The target was the bacterial 3-demethylubiquinol 3-O-methyltransferase / 2-polyprenyl-6-hydroxyphenyl methylase, possibly a single domain of it.

Target sequence: MSNVDYDEVNKFAALASRWWDKNSEFKALHDINPLRLNYIKERCDNSLNGKNILDVGCGGGILSEAMASEGANVTGIDMAEAGLEVAKLHLLESGQKVNYQKIPVEELAKTHAGKFDVVTCLEMLEHVPDPNSIIQACATLVKPGGQVFLSTINRNTKSYLFAIVGAEYI

Starting minibinder sequence: MSKLNLDAIITKTEDPGLFMMDARFSADPSRPNAPSREAAIPGGVIRAKGTLNEIALLYEALLKQRDAYLAR

The predicted pose of the binder on its target:
Amino acid sequence: MSNVDYDEVNKFAALASRWWDKNSEFKALHDINPLRLNYIKERCDNSLNGKNILDVGCGGGILSEAMASEGANVTGIDMAEAGLEVAKLHLLESGQKVNYQKIPVEELAKTHAGKFDVVTCLEMLEHVPDPNSIIQACATLVKPGGQVFLSTINRNTKSYLFAIVGAEYI
Amino acid sequence: MSKLNLDAIITKTEDPGLFMMDARFSADPSRPNAPSREAAIPGGVIRAKGTLNEIALLYEALLKQRDAYLAR
Repeated sequence: MSNVDYDEVNKFAALASRWWDKNSEFKALHDINPLRLNYIKERCDNSLNGKNILDVGCGGGILSEAMASEGANVTGIDMAEAGLEVAKLHLLESGQKVNYQKIPVEELAKTHAGKFDVVTCLEMLEHVPDPNSIIQACATLVKPGGQVFLSTINRNTKSYLFAIVGAEYI
Repeated sequence: MSKLNLDAIITKTEDPGLFMMDARFSADPSRPNAPSREAAIPGGVIRAKGTLNEIALLYEALLKQRDAYLAR
């Protein structure tokens, strides 16, 4: 394979291993993930099967894959390329299907208004210069009768992610 | 060590241009629906209905209130 950059592949593979290690610096995200999944499911009549879901700020894909394992059609977006590469690599291990895309949510909202049953935007808004713009985009993207889930918790994991993936949102 | 979580659900209603928001503060990440008892910030669910702009401005105001609490 003449185009393989082994240094790049090894870098993201190591980050993916840490991201998806439940005992790593990402432990807090893993610990709260079942609670988040159940909370979202409860608001969707206890089933995500067949739901079109947008995970804004999807990072390494922890919530995105959990929702996909429940039968949802998940799109994950993030501006942090390192997180998205982690997420894409983990799909190879898990066998889940998630559509990951590097795009600002405001840009997606220009072409995908009303396309999603559920939009999640978790642990992101405290790090962006204009949270109002993000909230408006999320609300635009959801269908009539659909729901947007917002949350700001857990300082340690967000601080680490900010240091690793850079200031793509600040 | 002060901790204050802000969680919200925004529902796009069937009425064109109208949204509902349920928002809450909590101090315990393992119990996201618990009210805060450590600050002069209302417990329970803050429910509002309005236009997209009104809902987004309200959430931004709640986020600023959270940040002000954490700065104490």

All structures and effects on binding came from a model's predictions, and none was measured.

Step 1 made the substitution A56G in the binder's helix, where Ala56 rested against target Ile135. It was predicted to be severely damaging, and the starting design remained the parent sequence. The variant could not be placed reliably on the target. Glycine probably cost both a small hydrophobic contact and some helix stability.

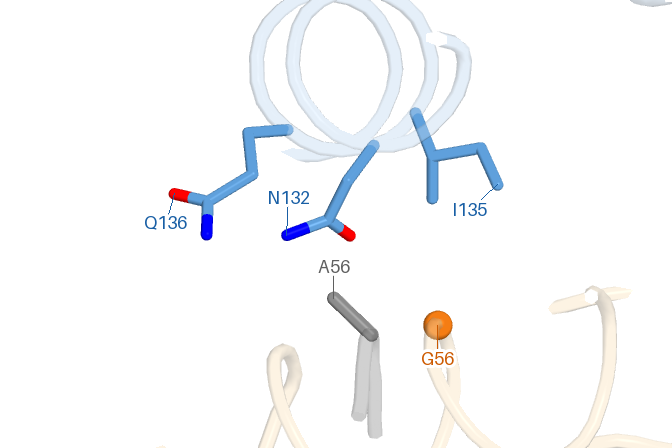
A56G is shown near target Asn132, Ile135 and Gln136, with the old side chain in gray, the new one in orange and target residues in blue. The close-ups each come from a single predicted structure, whose polar contacts are dashed; the text counts only contacts that most of the models share.

Step 2 introduced N33Y in a binder loop, where Asn33 had no consistent contact with the target. The substitution was predicted to strengthen binding greatly, and this variant became the parent sequence. Tyr33 lay against target Leu35, Arg36, Tyr39 and Ser151 and hydrogen-bonded to Ser151. Binder Pro32 also reached target Ile153, although binder Leu6, Asp7 and Ala8 gave up some interactions. The ring likely filled unused space between a target helix and strand, with its hydroxyl finding a polar partner there.

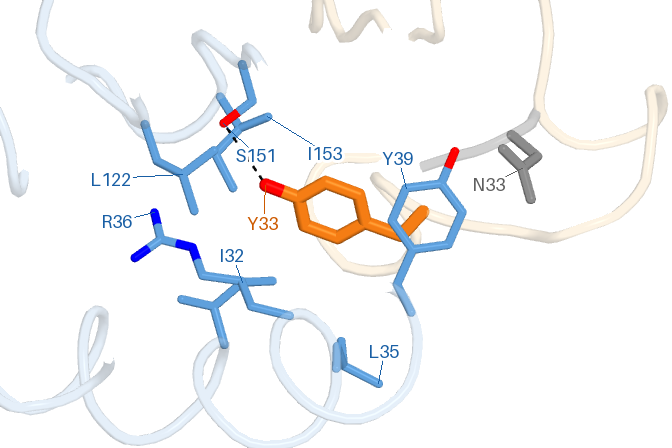
N33Y is shown with the old binder laid onto the new pose, among target Ile32, Leu35, Arg36, Tyr39, Leu122, Ser151 and Ile153.

In step 3, N5D altered a residue of the binder's first strand that touched target Ile153. Binding was predicted to weaken sharply, so the parent sequence was kept. Asp5 still touched Ile153 and added a hydrogen bond to the backbone of target Asn154, while binder Asp67 formed a salt bridge with target Arg155. However, binder Pro32, Leu63 and Arg66 lost contact with target Ile153, Pro131 and Thr152, respectively. A charge beside a hydrophobic side chain may have been costly, and the new polar interactions apparently did not compensate.

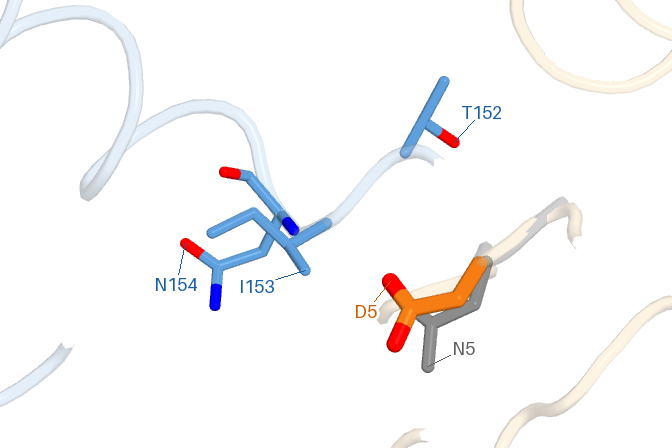
N5D is shown beside target Thr152, Ile153 and Asn154.

Step 4 tested M20E in the binder's second strand, at a methionine with no lasting target contact. The substitution was predicted to be tolerated without benefit and was not carried forward. Glu20 likewise stayed clear of the target, and contacts elsewhere were gained and lost with no net effect. The position was probably too remote from the interface for its charge to matter.

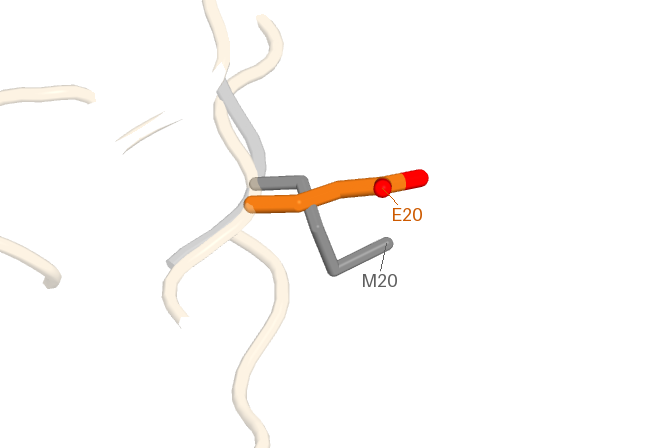
M20E is shown with no target residue close enough to be drawn.

Step 5 placed I9Q in the binder's first strand, where Ile9 sat against target Tyr39, Arg43, Gln147 and Phe149. This was predicted to weaken binding, and the parent sequence stood. Gln9 stayed against Arg43 and Phe149 and hydrogen-bonded to Gln147, but no longer reached Tyr39. The backbone hydrogen bond between binder Lys12 and target Gly146 also disappeared. A flexible, polar side chain presumably suited this partly hydrophobic patch, and the strand itself, less well than a β-branched one.

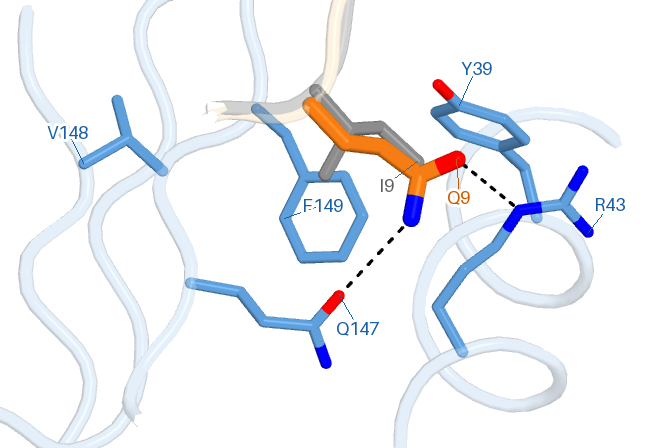
I9Q is shown with target Tyr39, Arg43, Gln147, Val148 and Phe149.

The substitution in step 6 was K64R, at a binder helix position that did not consistently touch the target. It was predicted to be neutral and was not retained. Arg64 found no stable partner on the target either, although binder Tyr33 gained a hydrogen bond to target Arg36. Exchanging basic residues outside the contact surface probably changed little.

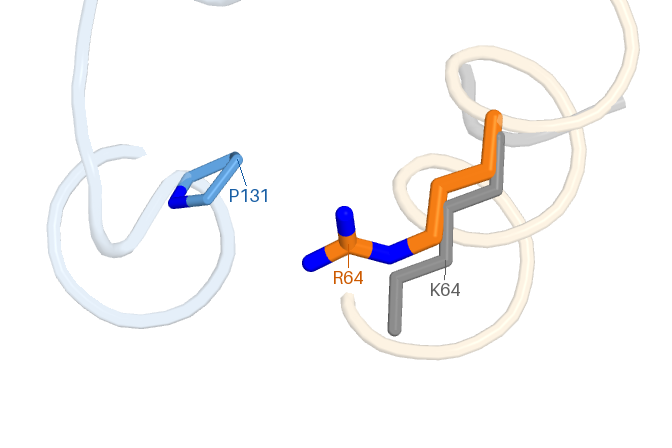
K64R is shown near target Pro131.

Step 7 made K12L in the binder's first strand. Lys12 hydrogen-bonded to the backbone of target Ala139, Thr140 and Val142 and lay along Val142, Lys143 and Pro144, while its own backbone paired with target Gly145 and Gly146. The substitution was predicted to be highly damaging and was discarded. No dependable binding pose emerged. The lysine amine had probably capped the exposed carbonyls at the end of a target helix, which leucine cannot do.

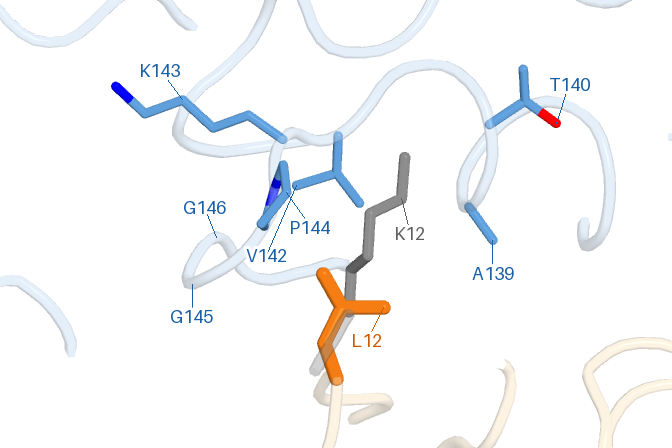
K12L is shown against target Ala139, Thr140 and the loop from Val142 to Gly146.

In step 8, A8F changed a residue of the binder's first strand whose backbone hydrogen-bonded to that of target Leu150. A large loss of binding was predicted, leaving the parent sequence unchanged. The model could not settle on an arrangement for the complex. With the backbone held close by strand pairing, there was likely no room for a phenyl ring.

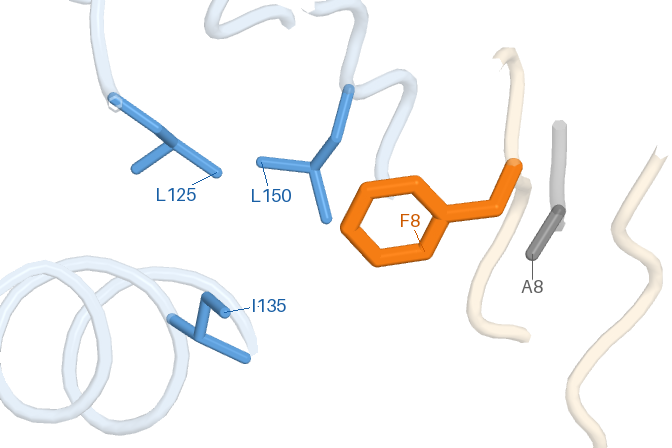
A8F is shown near target Leu125, Ile135 and Leu150.

Step 9 returned to binder Lys12, the hydrogen-bond donor to the backbone of target Ala139, Thr140 and Val142, with K12S. Serine was predicted to weaken binding drastically and was not adopted. This variant also lacked a trustworthy pose. Although serine can donate a hydrogen bond, it is uncharged and was presumably too short to reach those carbonyls.

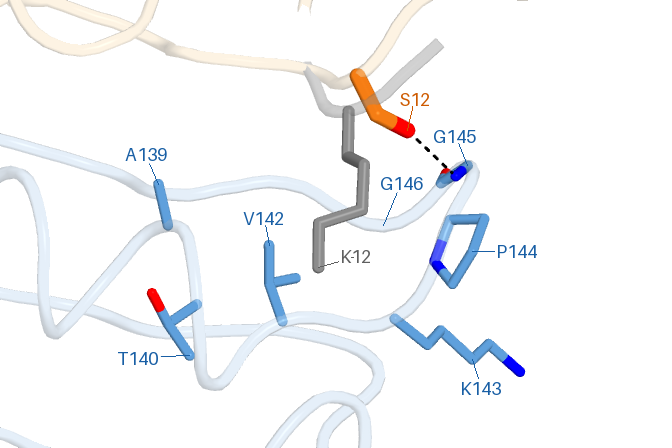
K12S is shown with target Ala139, Thr140 and Val142 through Gly146.

Step 10 introduced L52H in the binder's helix, where Leu52 leaned on target Gln136 and Ala139. The change was predicted to be strongly damaging, and leucine was kept. His52 touched and hydrogen-bonded to Gln136 but left Ala139. Elsewhere, binder Leu63 parted from target Pro131, and binder Ile10 met target Val148. A polar ring probably covered this face of the target helix less well than leucine, despite the added hydrogen bond.

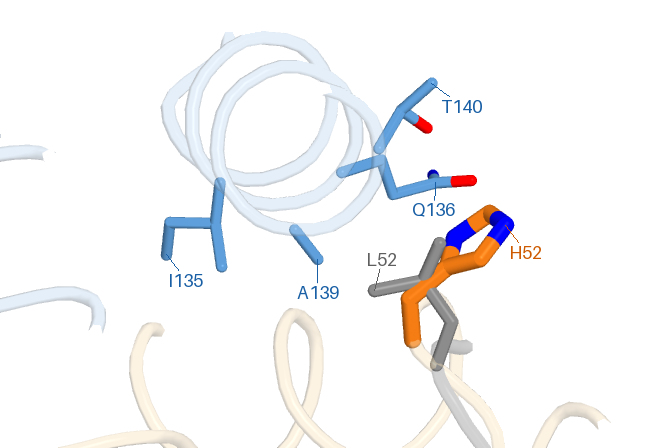
L52H is shown facing target Ile135, Gln136, Ala139 and Thr140.

Step 11 examined Y59L, also in the binder's helix, where Tyr59 contacted target Leu125, Ile135 and Leu150. Leucine was predicted to be tolerated, but with no gain the parent sequence stayed as it was. Leu59 kept Ile135 and Leu150 and lost Leu125. Binder Ile10 gained contacts with target Val148 and Leu150, and binder Ala56 with target Gln136, while binder Glu60 left target Pro131. The site thus seemed to need hydrophobic bulk rather than an aromatic ring or hydroxyl.

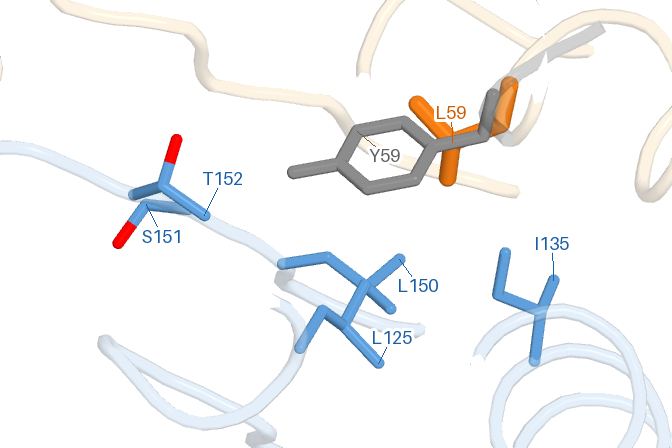
Y59L is shown among target Leu125, Ile135, Leu150, Ser151 and Thr152.

In step 12, K12H replaced the binder lysine that engaged the end of the target helix and the adjoining loop. Binding was predicted to be much weaker, so the substitution was dropped. His12 preserved the backbone pairing with target Gly145 and Gly146, the contacts with Lys143 and Pro144, and the hydrogen bond to Val142. The bonds to Ala139 and Thr140 were lost. A shorter, mostly neutral ring could apparently do only part of the amine's work.

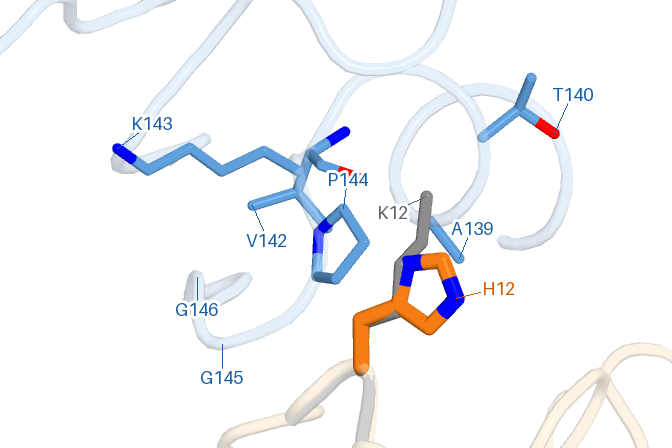
K12H is shown beside target Ala139, Thr140 and residues Val142 to Gly146.

Step 13 made K12M at the same binder position, where lysine ran along target Val142, Lys143 and Pro144 and bonded to nearby backbone. Methionine was predicted to be severely damaging, and Lys12 was retained. No convincing complex was obtained. Because methionine approximates lysine's shape but lacks its amine, the results at this position together suggested that both reach and a charged donor were needed.

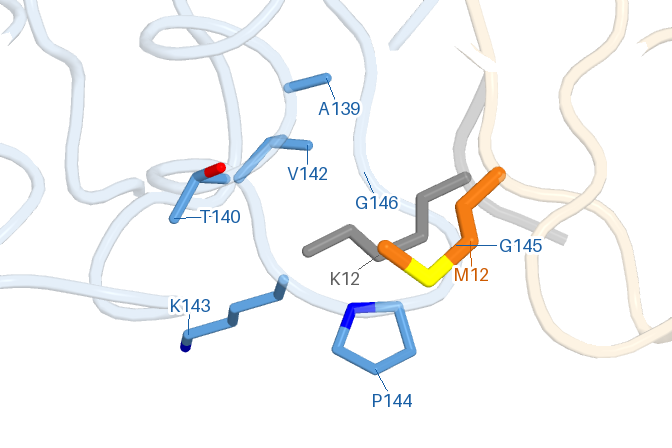
K12M is shown next to target Ala139, Thr140 and the Val142 to Gly146 loop.

Step 14 tested R24Y in the binder's second strand, where Arg24 only grazed target Tyr39. It was predicted to weaken binding and was not kept. Tyr24 made similarly marginal contact. Binder Leu6, Asp7 and Ala8 recovered interactions with the target strand, whereas binder Pro32 lost target Ile153 and binder Glu60 lost target Pro131. Similar shifts had accompanied neutral steps, so the contacts did not clearly explain the decline.

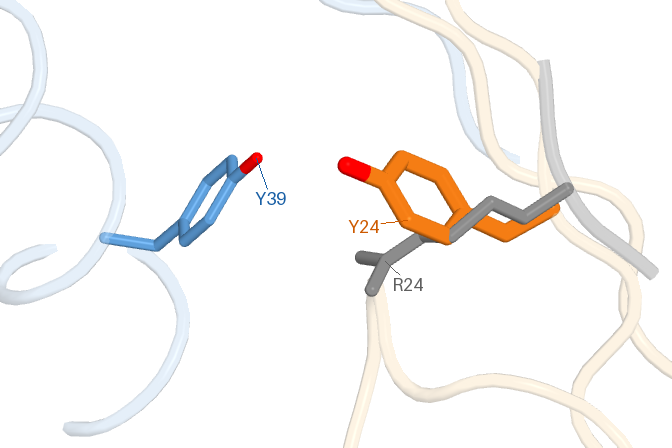
R24Y is shown near target Tyr39.

Step 15 introduced I9V, shortening the binder side chain that met target Tyr39, Arg43, Gln147 and Phe149. The substitution was predicted to be advantageous, and the variant became the parent sequence. Val9 kept Arg43, Gln147 and Phe149 but not Tyr39, and binder Arg66 no longer lay close to the like-charged target Lys158. Both changes had also occurred with I9Q, so neither alone explained the gain. Valine may have fitted more easily while preserving the nonpolar, β-branched character that glutamine lacked.

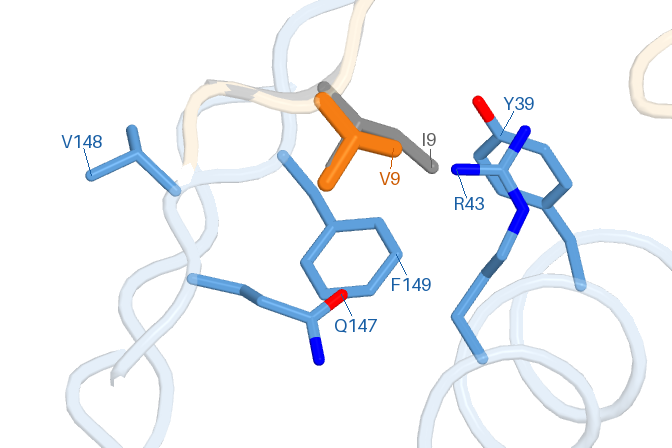
I9V is shown among target Tyr39, Arg43, Gln147, Val148 and Phe149.

The best design carried N33Y and I9V and was predicted to bind far better than the starting design, with a confidently modelled interface.

Final sequence: MSKLNLDAVITKTEDPGLFMMDARFSADPSRPYAPSREAAIPGGVIRAKGTLNEIALLYEALLKQRDAYLAR

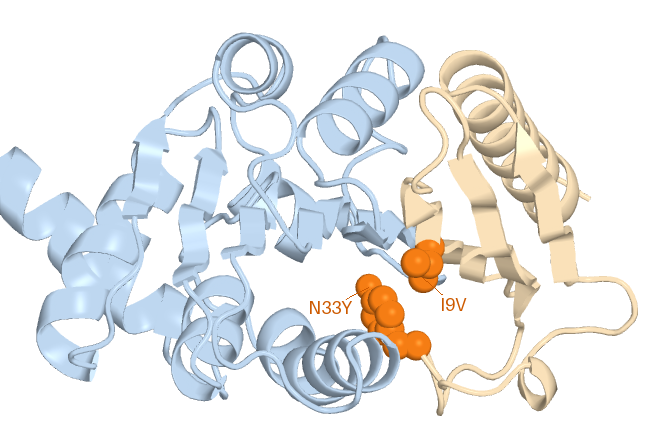
The final complex is shown with the target in pale blue, the binder in pale orange and the side chains that differ from the start as orange spheres.

Overall, the predictions favored a binder strand whose backbone, at positions 6, 8, 10 and 12, paired with target Thr152, Leu150, Val148 and Gly145/Gly146. Along it, they preferred neutral asparagine at position 5, small alanine at 8, a compact β-branched residue at 9 and, above all, lysine at 12 to meet the target's backbone carbonyls. The largest predicted gain came from tyrosine at binder position 33, which in the final model nestled among target Leu35, Arg36, Tyr39 and Ile153 and hydrogen-bonded to Glu123 and Ser151. On the binder's helix, the predictions favored nonpolar contact with the target surface around Ile135, Ala139 and Leu150, through Leu52, Ala56 and either tyrosine or leucine at 59.

They disfavored aspartate at binder position 5, a bulky ring at 8, polar replacements at 9 and 52, tyrosine at 24, glycine at 56 and every replacement tried for Lys12. The substitutions at positions 20 and 64, away from the contact surface, offered no predicted benefit.